Student: The target is an endonuclease from Flavobacteriaceae, possibly just one domain of it: MKKSHVYFMTNKNNTVIYIGVTANLLKRVYEHKTKKYKSAFTSKYNCDKLVYFEEYSDITQAITREKQLKAGNRKKRKV

The starting nanobody is: QVQLQESGGGLVQAGGSLTLSCAVSGLTLSNYVMGWFRQAPGKEREFVAAIIWSVGITYYTDSVKGRFTISRDNAKNTVFLQMNSLKPEDTAVYYCAAVRLGIGIELNELSQWSYWGQGTQVTVSS

Tutor: Every structure and outcome here comes from computational prediction, with no assay behind it.

Student: The first swap is S30K in the binder's CDR1, numbering sequentially along each chain. The starting design has no reliable pose, so S30's contacts are unknown. What's the predicted binding outcome?

Tutor: No meaningful shift. The lysine version has no dependable pose either, and the starting design remains the template.

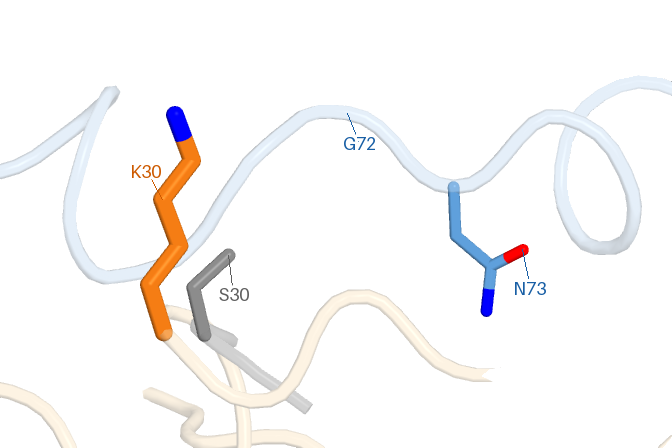
S30K near target G72 and N73, with the old side chain gray, the new one orange and target residues blue, as in all close-ups. Only one of the repeated predictions is pictured each time, with dashes for its possible hydrogen bonds; some don't hold up in repeat predictions, and the text doesn't count them.

Student: The contacts of binder Y59, in CDR2, are also unknown. Is Y59T expected to improve binding, or is it a liability?

Tutor: Neither; it's predicted to be neutral. The placement stays uncertain, so there are no contacts to interpret. We keep tyrosine.

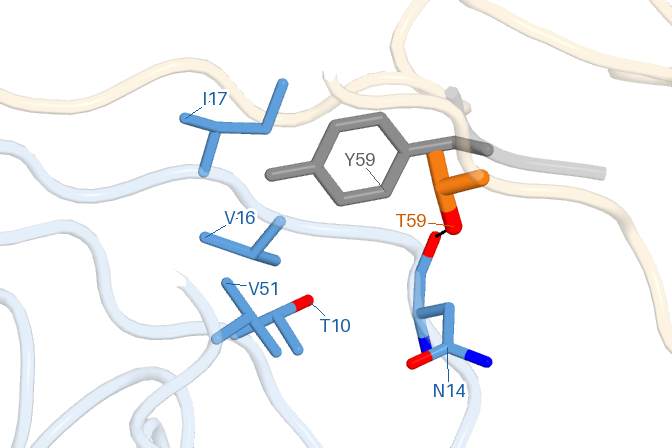
Y59T with target T10, N14, V16, I17 and V51.

Student: Binder I57, also in CDR2, has no known partners. After I57L, does the model have the binder holding on more or less avidly?

Tutor: More avidly, it seems. A credible pose appears, with L57 against target F8 and Y52. Leucine branches farther from the backbone than isoleucine, which may suit those aromatic rings. This becomes the template.

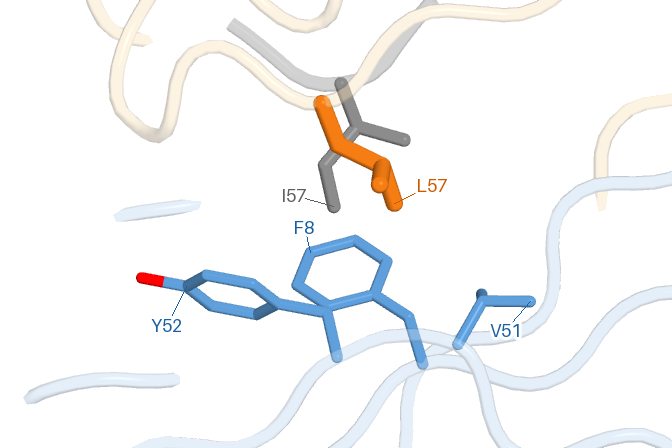
I57L with target F8, V51 and Y52.

Student: Binder S30 grazes target L69, while L101 in CDR3 rests against target F8 and L69. What's the computed outcome of S30A/L101Q?

Tutor: A large reduction, and the pose becomes unreliable. I suspect the polar glutamine suits that hydrophobic patch poorly, but this design can't separate the two swaps. Neither is kept.

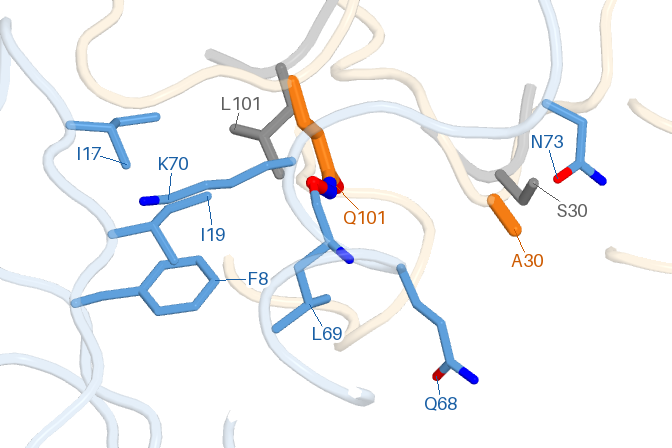
S30A/L101Q with target F8, I17, I19, L69 and N73.

Student: In CDR2, binder I52 lies against target F8 and I17. Does I52L help predicted binding, or hurt it?

Tutor: It hurts, leaving no trustworthy pose, so I52 stays. The same exchange helped at binder position 57, which suggests that each site cares about shape as well as hydrophobicity.

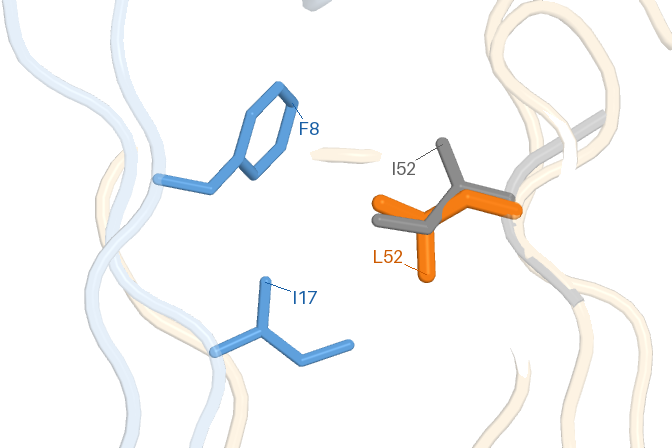
I52L with target F8 and I17.

Student: In CDR3, binder R100 hydrogen-bonds to the backbone of target K70 and A71, though it sits near the similarly charged target R74. Binder I105 makes a backbone hydrogen bond with target I17. Is modelled binding more or less avid after R100Y/I105L?

Tutor: Less avid, it seems, with no convincing pose. Losing arginine's hydrogen bonds might outweigh any relief from repulsion, or leucine might disturb the backbone pairing. Both swaps are dropped.

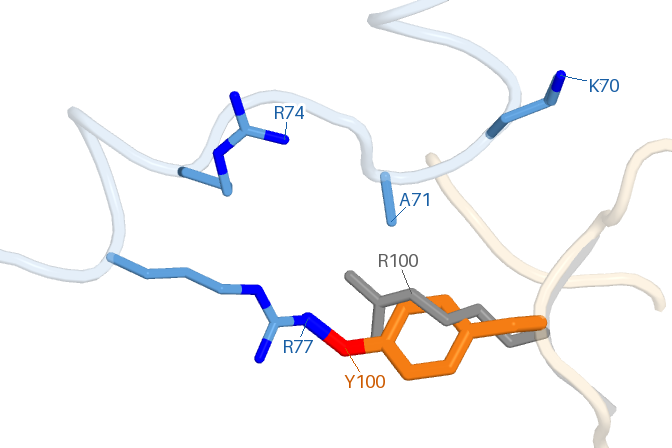
The R100Y swap of R100Y/I105L, with target K70, A71, R74 and R77.

Student: Binder I103, in CDR3, leans on target Y18 and shares a backbone hydrogen bond with target I19. What outcome is predicted for I103V?

Tutor: No meaningful shift. Valine only brushes target I17, Y18, I19 and K70, and binder N31 loses a hydrogen bond to the backbone of target A71. The contacts don't explain why that costs so little. The template keeps isoleucine.

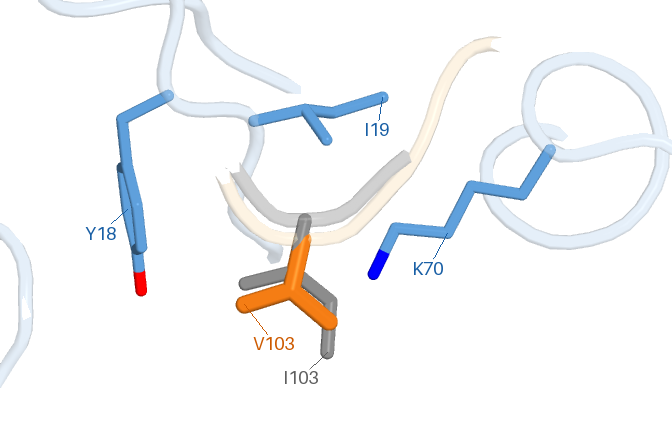
I103V with target Y18, I19 and K70.

Student: Also in CDR3, binder G102 lightly touches target I19 and K70, and binder Q112 has no consistent partner. Is G102S/Q112L a predicted improvement or a liability?

Tutor: An improvement, and both swaps enter the template. S102 makes the same faint contacts and L112 still has no regular partner, so the interface offers no explanation. Serine might stiffen the loop, but neither swap can be credited alone.

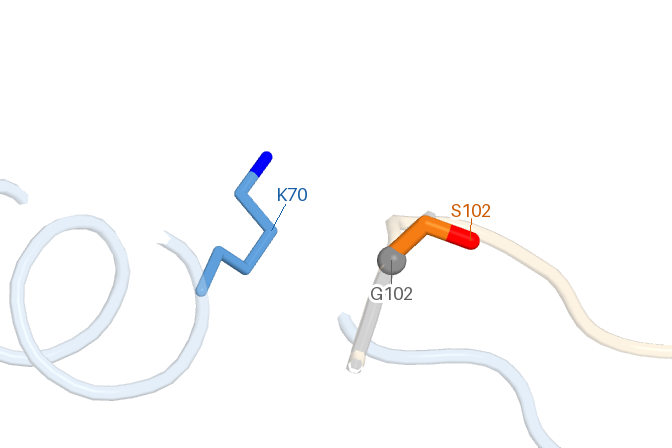
The G102S swap of G102S/Q112L, with target K70.

Student: Binder N108, farther along CDR3, just reaches target T15. After N108D, should we expect more or less avid binding?

Tutor: Less avid, by the prediction, so it isn't kept. Aspartate touches target T15 just as lightly. It is nearly the size of asparagine, so the negative charge is a suspect, though no contact shows why.

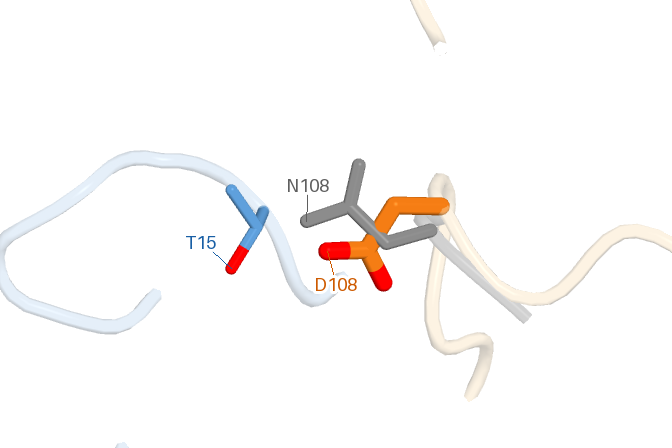
N108D with target T15.

Student: Starting from that same light contact with target T15, what's the modelled outcome of N108S?

Tutor: No meaningful shift, and the contact remains faint. Tolerating an uncharged serine fits the idea that aspartate's charge is the trouble. N108 stays.

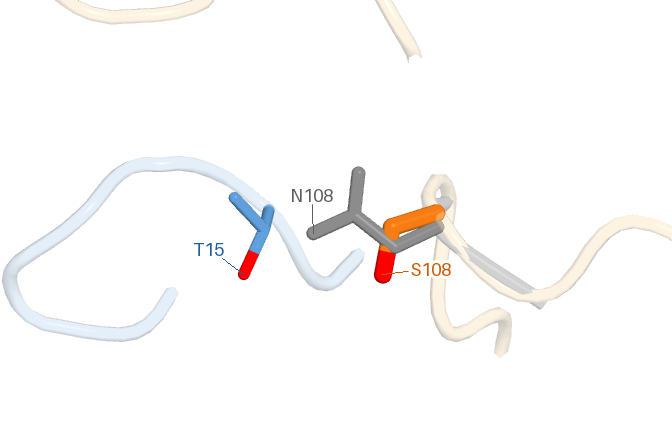
N108S with target T15.

Student: Binder E106, in CDR3, sits against target V16 and Y45. Does E106L improve predicted binding, or set it back?

Tutor: It improves it. Leucine keeps both partners and adds target F41, while binder I105 now packs against target I17. A hydrophobic side chain probably suits this valine and these two rings better than a carboxylate, which is costly to pull out of water. L106 joins the template.

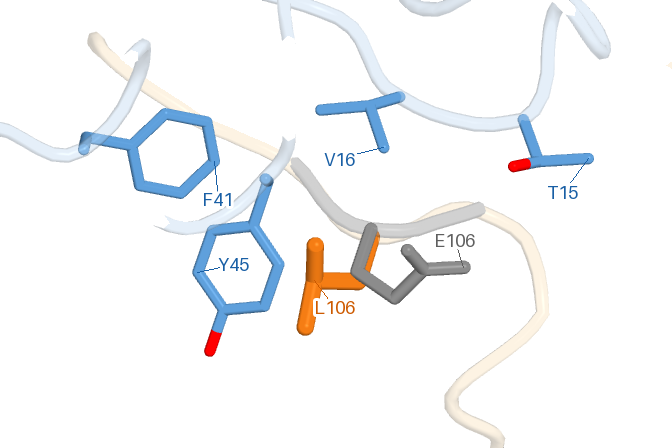
E106L with target T15, V16, F41 and Y45.

Student: Binder G104 skims target I17, Y18 and F41, and L106 now nestles against target V16, F41 and Y45. Is the binder predicted to be more or less avid after G104V/L106T?

Tutor: Far less avid, it seems. V104 packs against target Y18, F41 and Y45, but T106 only grazes target T15 and Y45. Losing leucine's packing could be responsible, as could straining the loop where glycine was. New contacts at one position don't guarantee a better design, and we keep neither swap.

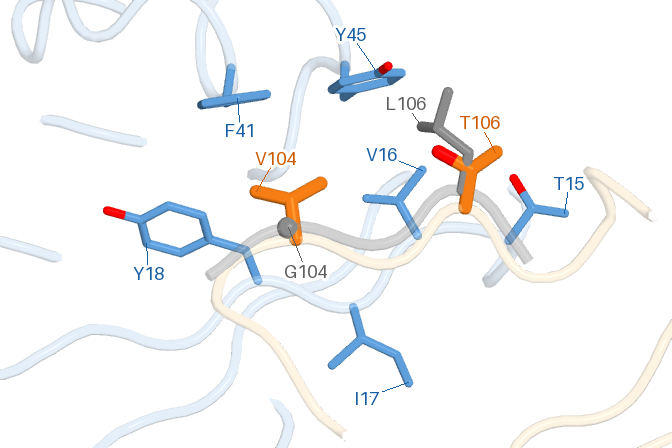
G104V/L106T with target T15, V16, I17, Y18, F41 and Y45.

Student: Binder L107, in CDR3, packs against target T15 and I17 and forms a backbone hydrogen bond with that threonine. What does the model give for L107G?

Tutor: A large reduction, with no reliable pose. Glycine removes the side chain and loosens the backbone, so it probably undermines both the packing and the hydrogen bond. L107 stays.

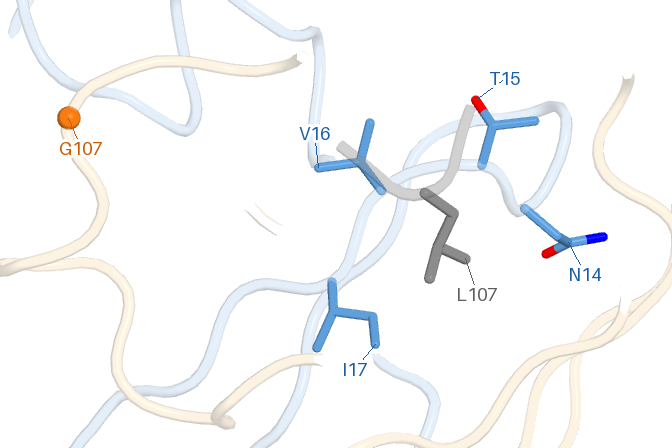
L107G laid onto the template's pose, with target N14, T15, V16 and I17.

Student: In CDR1, binder N31 hydrogen-bonds to the backbone of target K70 and A71 and rests on target A71 and G72. Binder S102 brushes target I19 and K70. Is N31M/S102I expected to be a gain or a liability?

Tutor: A liability, so the template stands. M31 retains only the packing on target A71, and I102 gains nothing. Methionine can't replace the amide's hydrogen bonds, which may matter, but isoleucine could also be awkward in the loop.

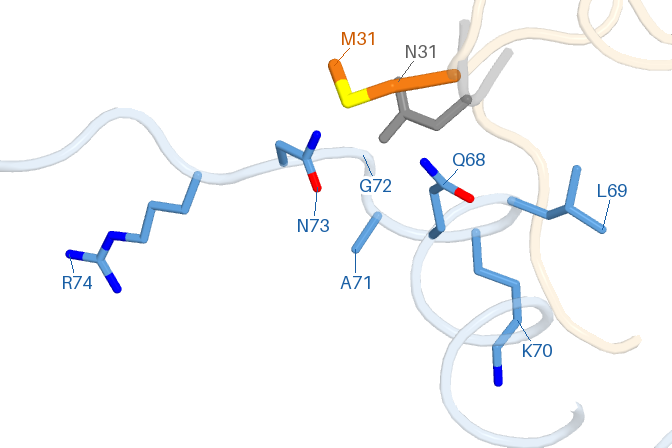
The N31M swap of N31M/S102I, with target L69, K70, A71 and G72.

Student: Binder L101 now contacts target F8, I19 and L69. After L101N, is computed binding more or less avid?

Tutor: Far less avid, apparently. Asparagine hydrogen-bonds to the backbone of target L69 and packs against target L69 and K70, but no longer against F8 or I19. Binder V55 picks up target F8, while binder I105 loses its packing on target I17. The new hydrogen bond seems poor compensation for the lost hydrophobic fit, consistent with the earlier design carrying glutamine here. We keep leucine.

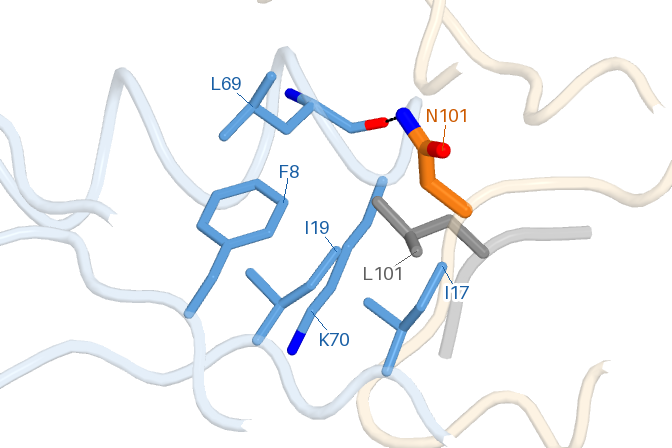
L101N with target F8, I17, I19, L69 and K70.

Student: Binder L57 rests on target F8, and L106 on target V16, F41 and Y45. What's the predicted outcome of L57I/L106F?

Tutor: A large reduction, and the pose is no longer credible. Returning to isoleucine undoes an earlier gain, which might be explanation enough. Phenylalanine could also be too bulky, but it isn't tested alone. Both leucines stay.

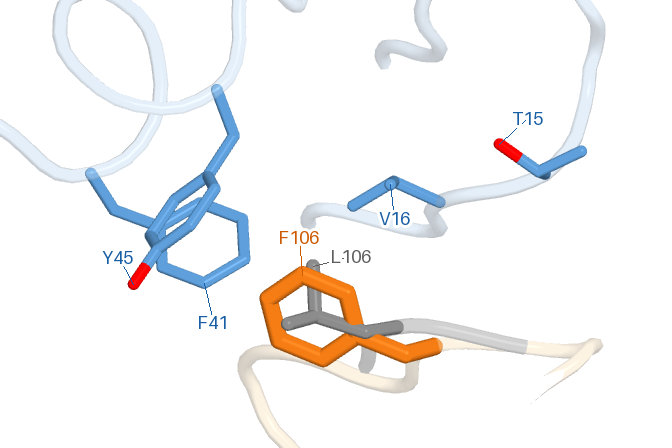
The L106F swap of L57I/L106F, with target T15, V16, F41 and Y45.

Student: Binder I105 both packs against target I17 and pairs with its backbone. Is I105V modelled as helpful or harmful?

Tutor: Neither; it's neutral. Valine preserves both interactions. Like isoleucine, it branches next to the backbone and favors an extended chain, which may be what this position needs. The template retains I105.

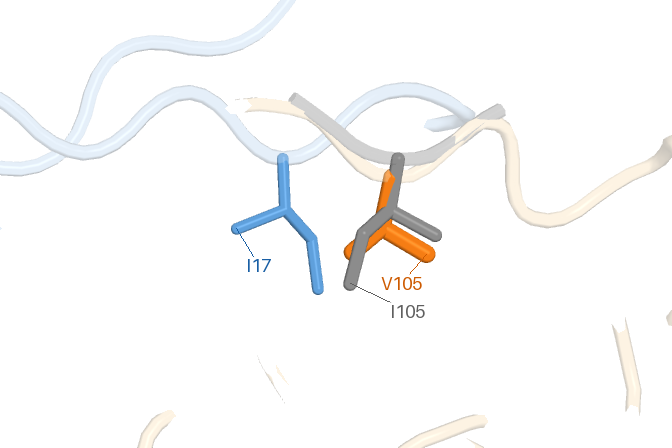
I105V with target I17.

Student: Binder T28, in CDR1, makes no lasting contact with the target. After T28N, do we expect more or less avid binding?

Tutor: Apparently neither; predicted binding looks unchanged. Asparagine finds no steady partner either, as might be expected for a polar exchange outside the interface. T28 stays.

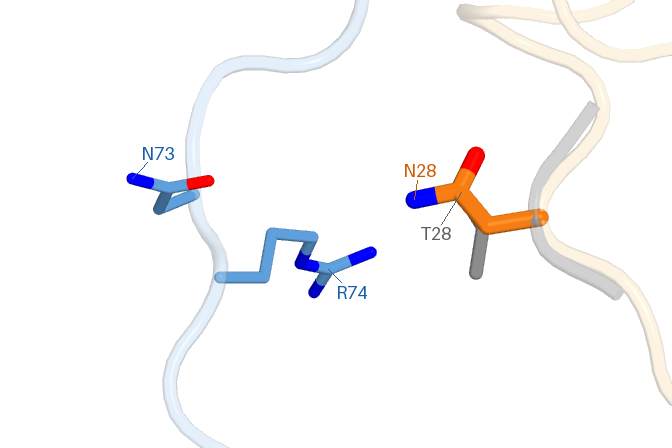
T28N with target N73 and R74.

Student: Binder I103 still lies on target Y18, with its backbone bonded to target I19. What's the computed outcome of I103F?

Tutor: An improvement, and it becomes the template. Phenylalanine keeps both interactions and also reaches target F41. Since shrinking to valine made little difference, the gain probably comes from a ring large enough to meet both aromatic residues.

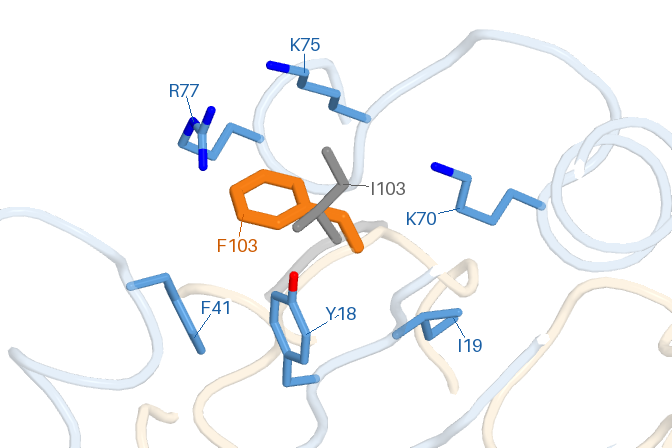
I103F with target Y18, I19, F41 and K70.

Student: Which design comes out best overall?

Tutor: That one, carrying I57L/G102S/I103F/E106L/Q112L. It is predicted to bind far better than the start, with a confidently modelled interface. Its sequence is: QVQLQESGGGLVQAGGSLTLSCAVSGLTLSNYVMGWFRQAPGKEREFVAAIIWSVGLTYYTDSVKGRFTISRDNAKNTVFLQMNSLKPEDTAVYYCAAVRLSFGILLNELSLWSYWGQGTQVTVSS

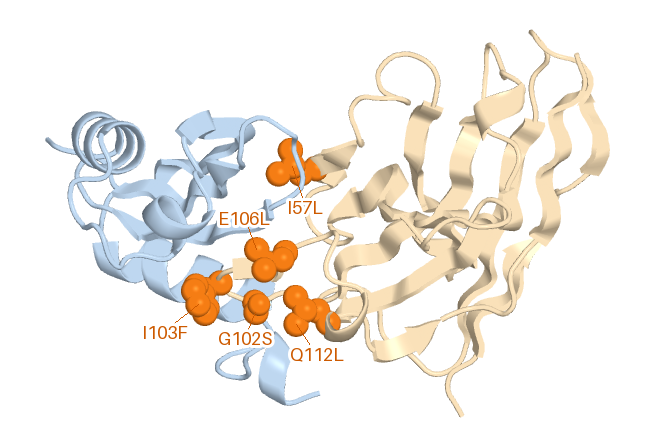
The whole final complex, with the target pale blue, the binder pale orange and side chains that differ from the start as orange spheres.

Student: So what does this target want from a binder?

Tutor: The predictions favor hydrophobic side chains arranged around a backbone pairing. Binder F103, I105 and L107 hydrogen-bond through their main chain to target I19, I17 and T15, respectively. Along that stretch, they favor an aromatic ring at 103 for target Y18 and F41, isoleucine or valine at 105, leucine at 106 for target V16, F41 and Y45, and leucine at 107 for target T15 and I17. Binder L101 supplies hydrophobic packing against target I19 and L69.

In CDR2, shape seems to matter: isoleucine at 52 for target F8 and I17, but leucine at 57 for target F8 and Y52. Binder V33 and Y59 also cover target I17, while binder V55 meets target Y52 and binder N31 meets target A71.

The predictions argue against a polar amide at binder position 101, leucine at 52, glutamate at 106, glycine at 107 and aspartate at 108. Replacing binder N31, R100 or G104 deserves caution too, though those swaps lose ground only in pairs, so their individual effects remain unknown.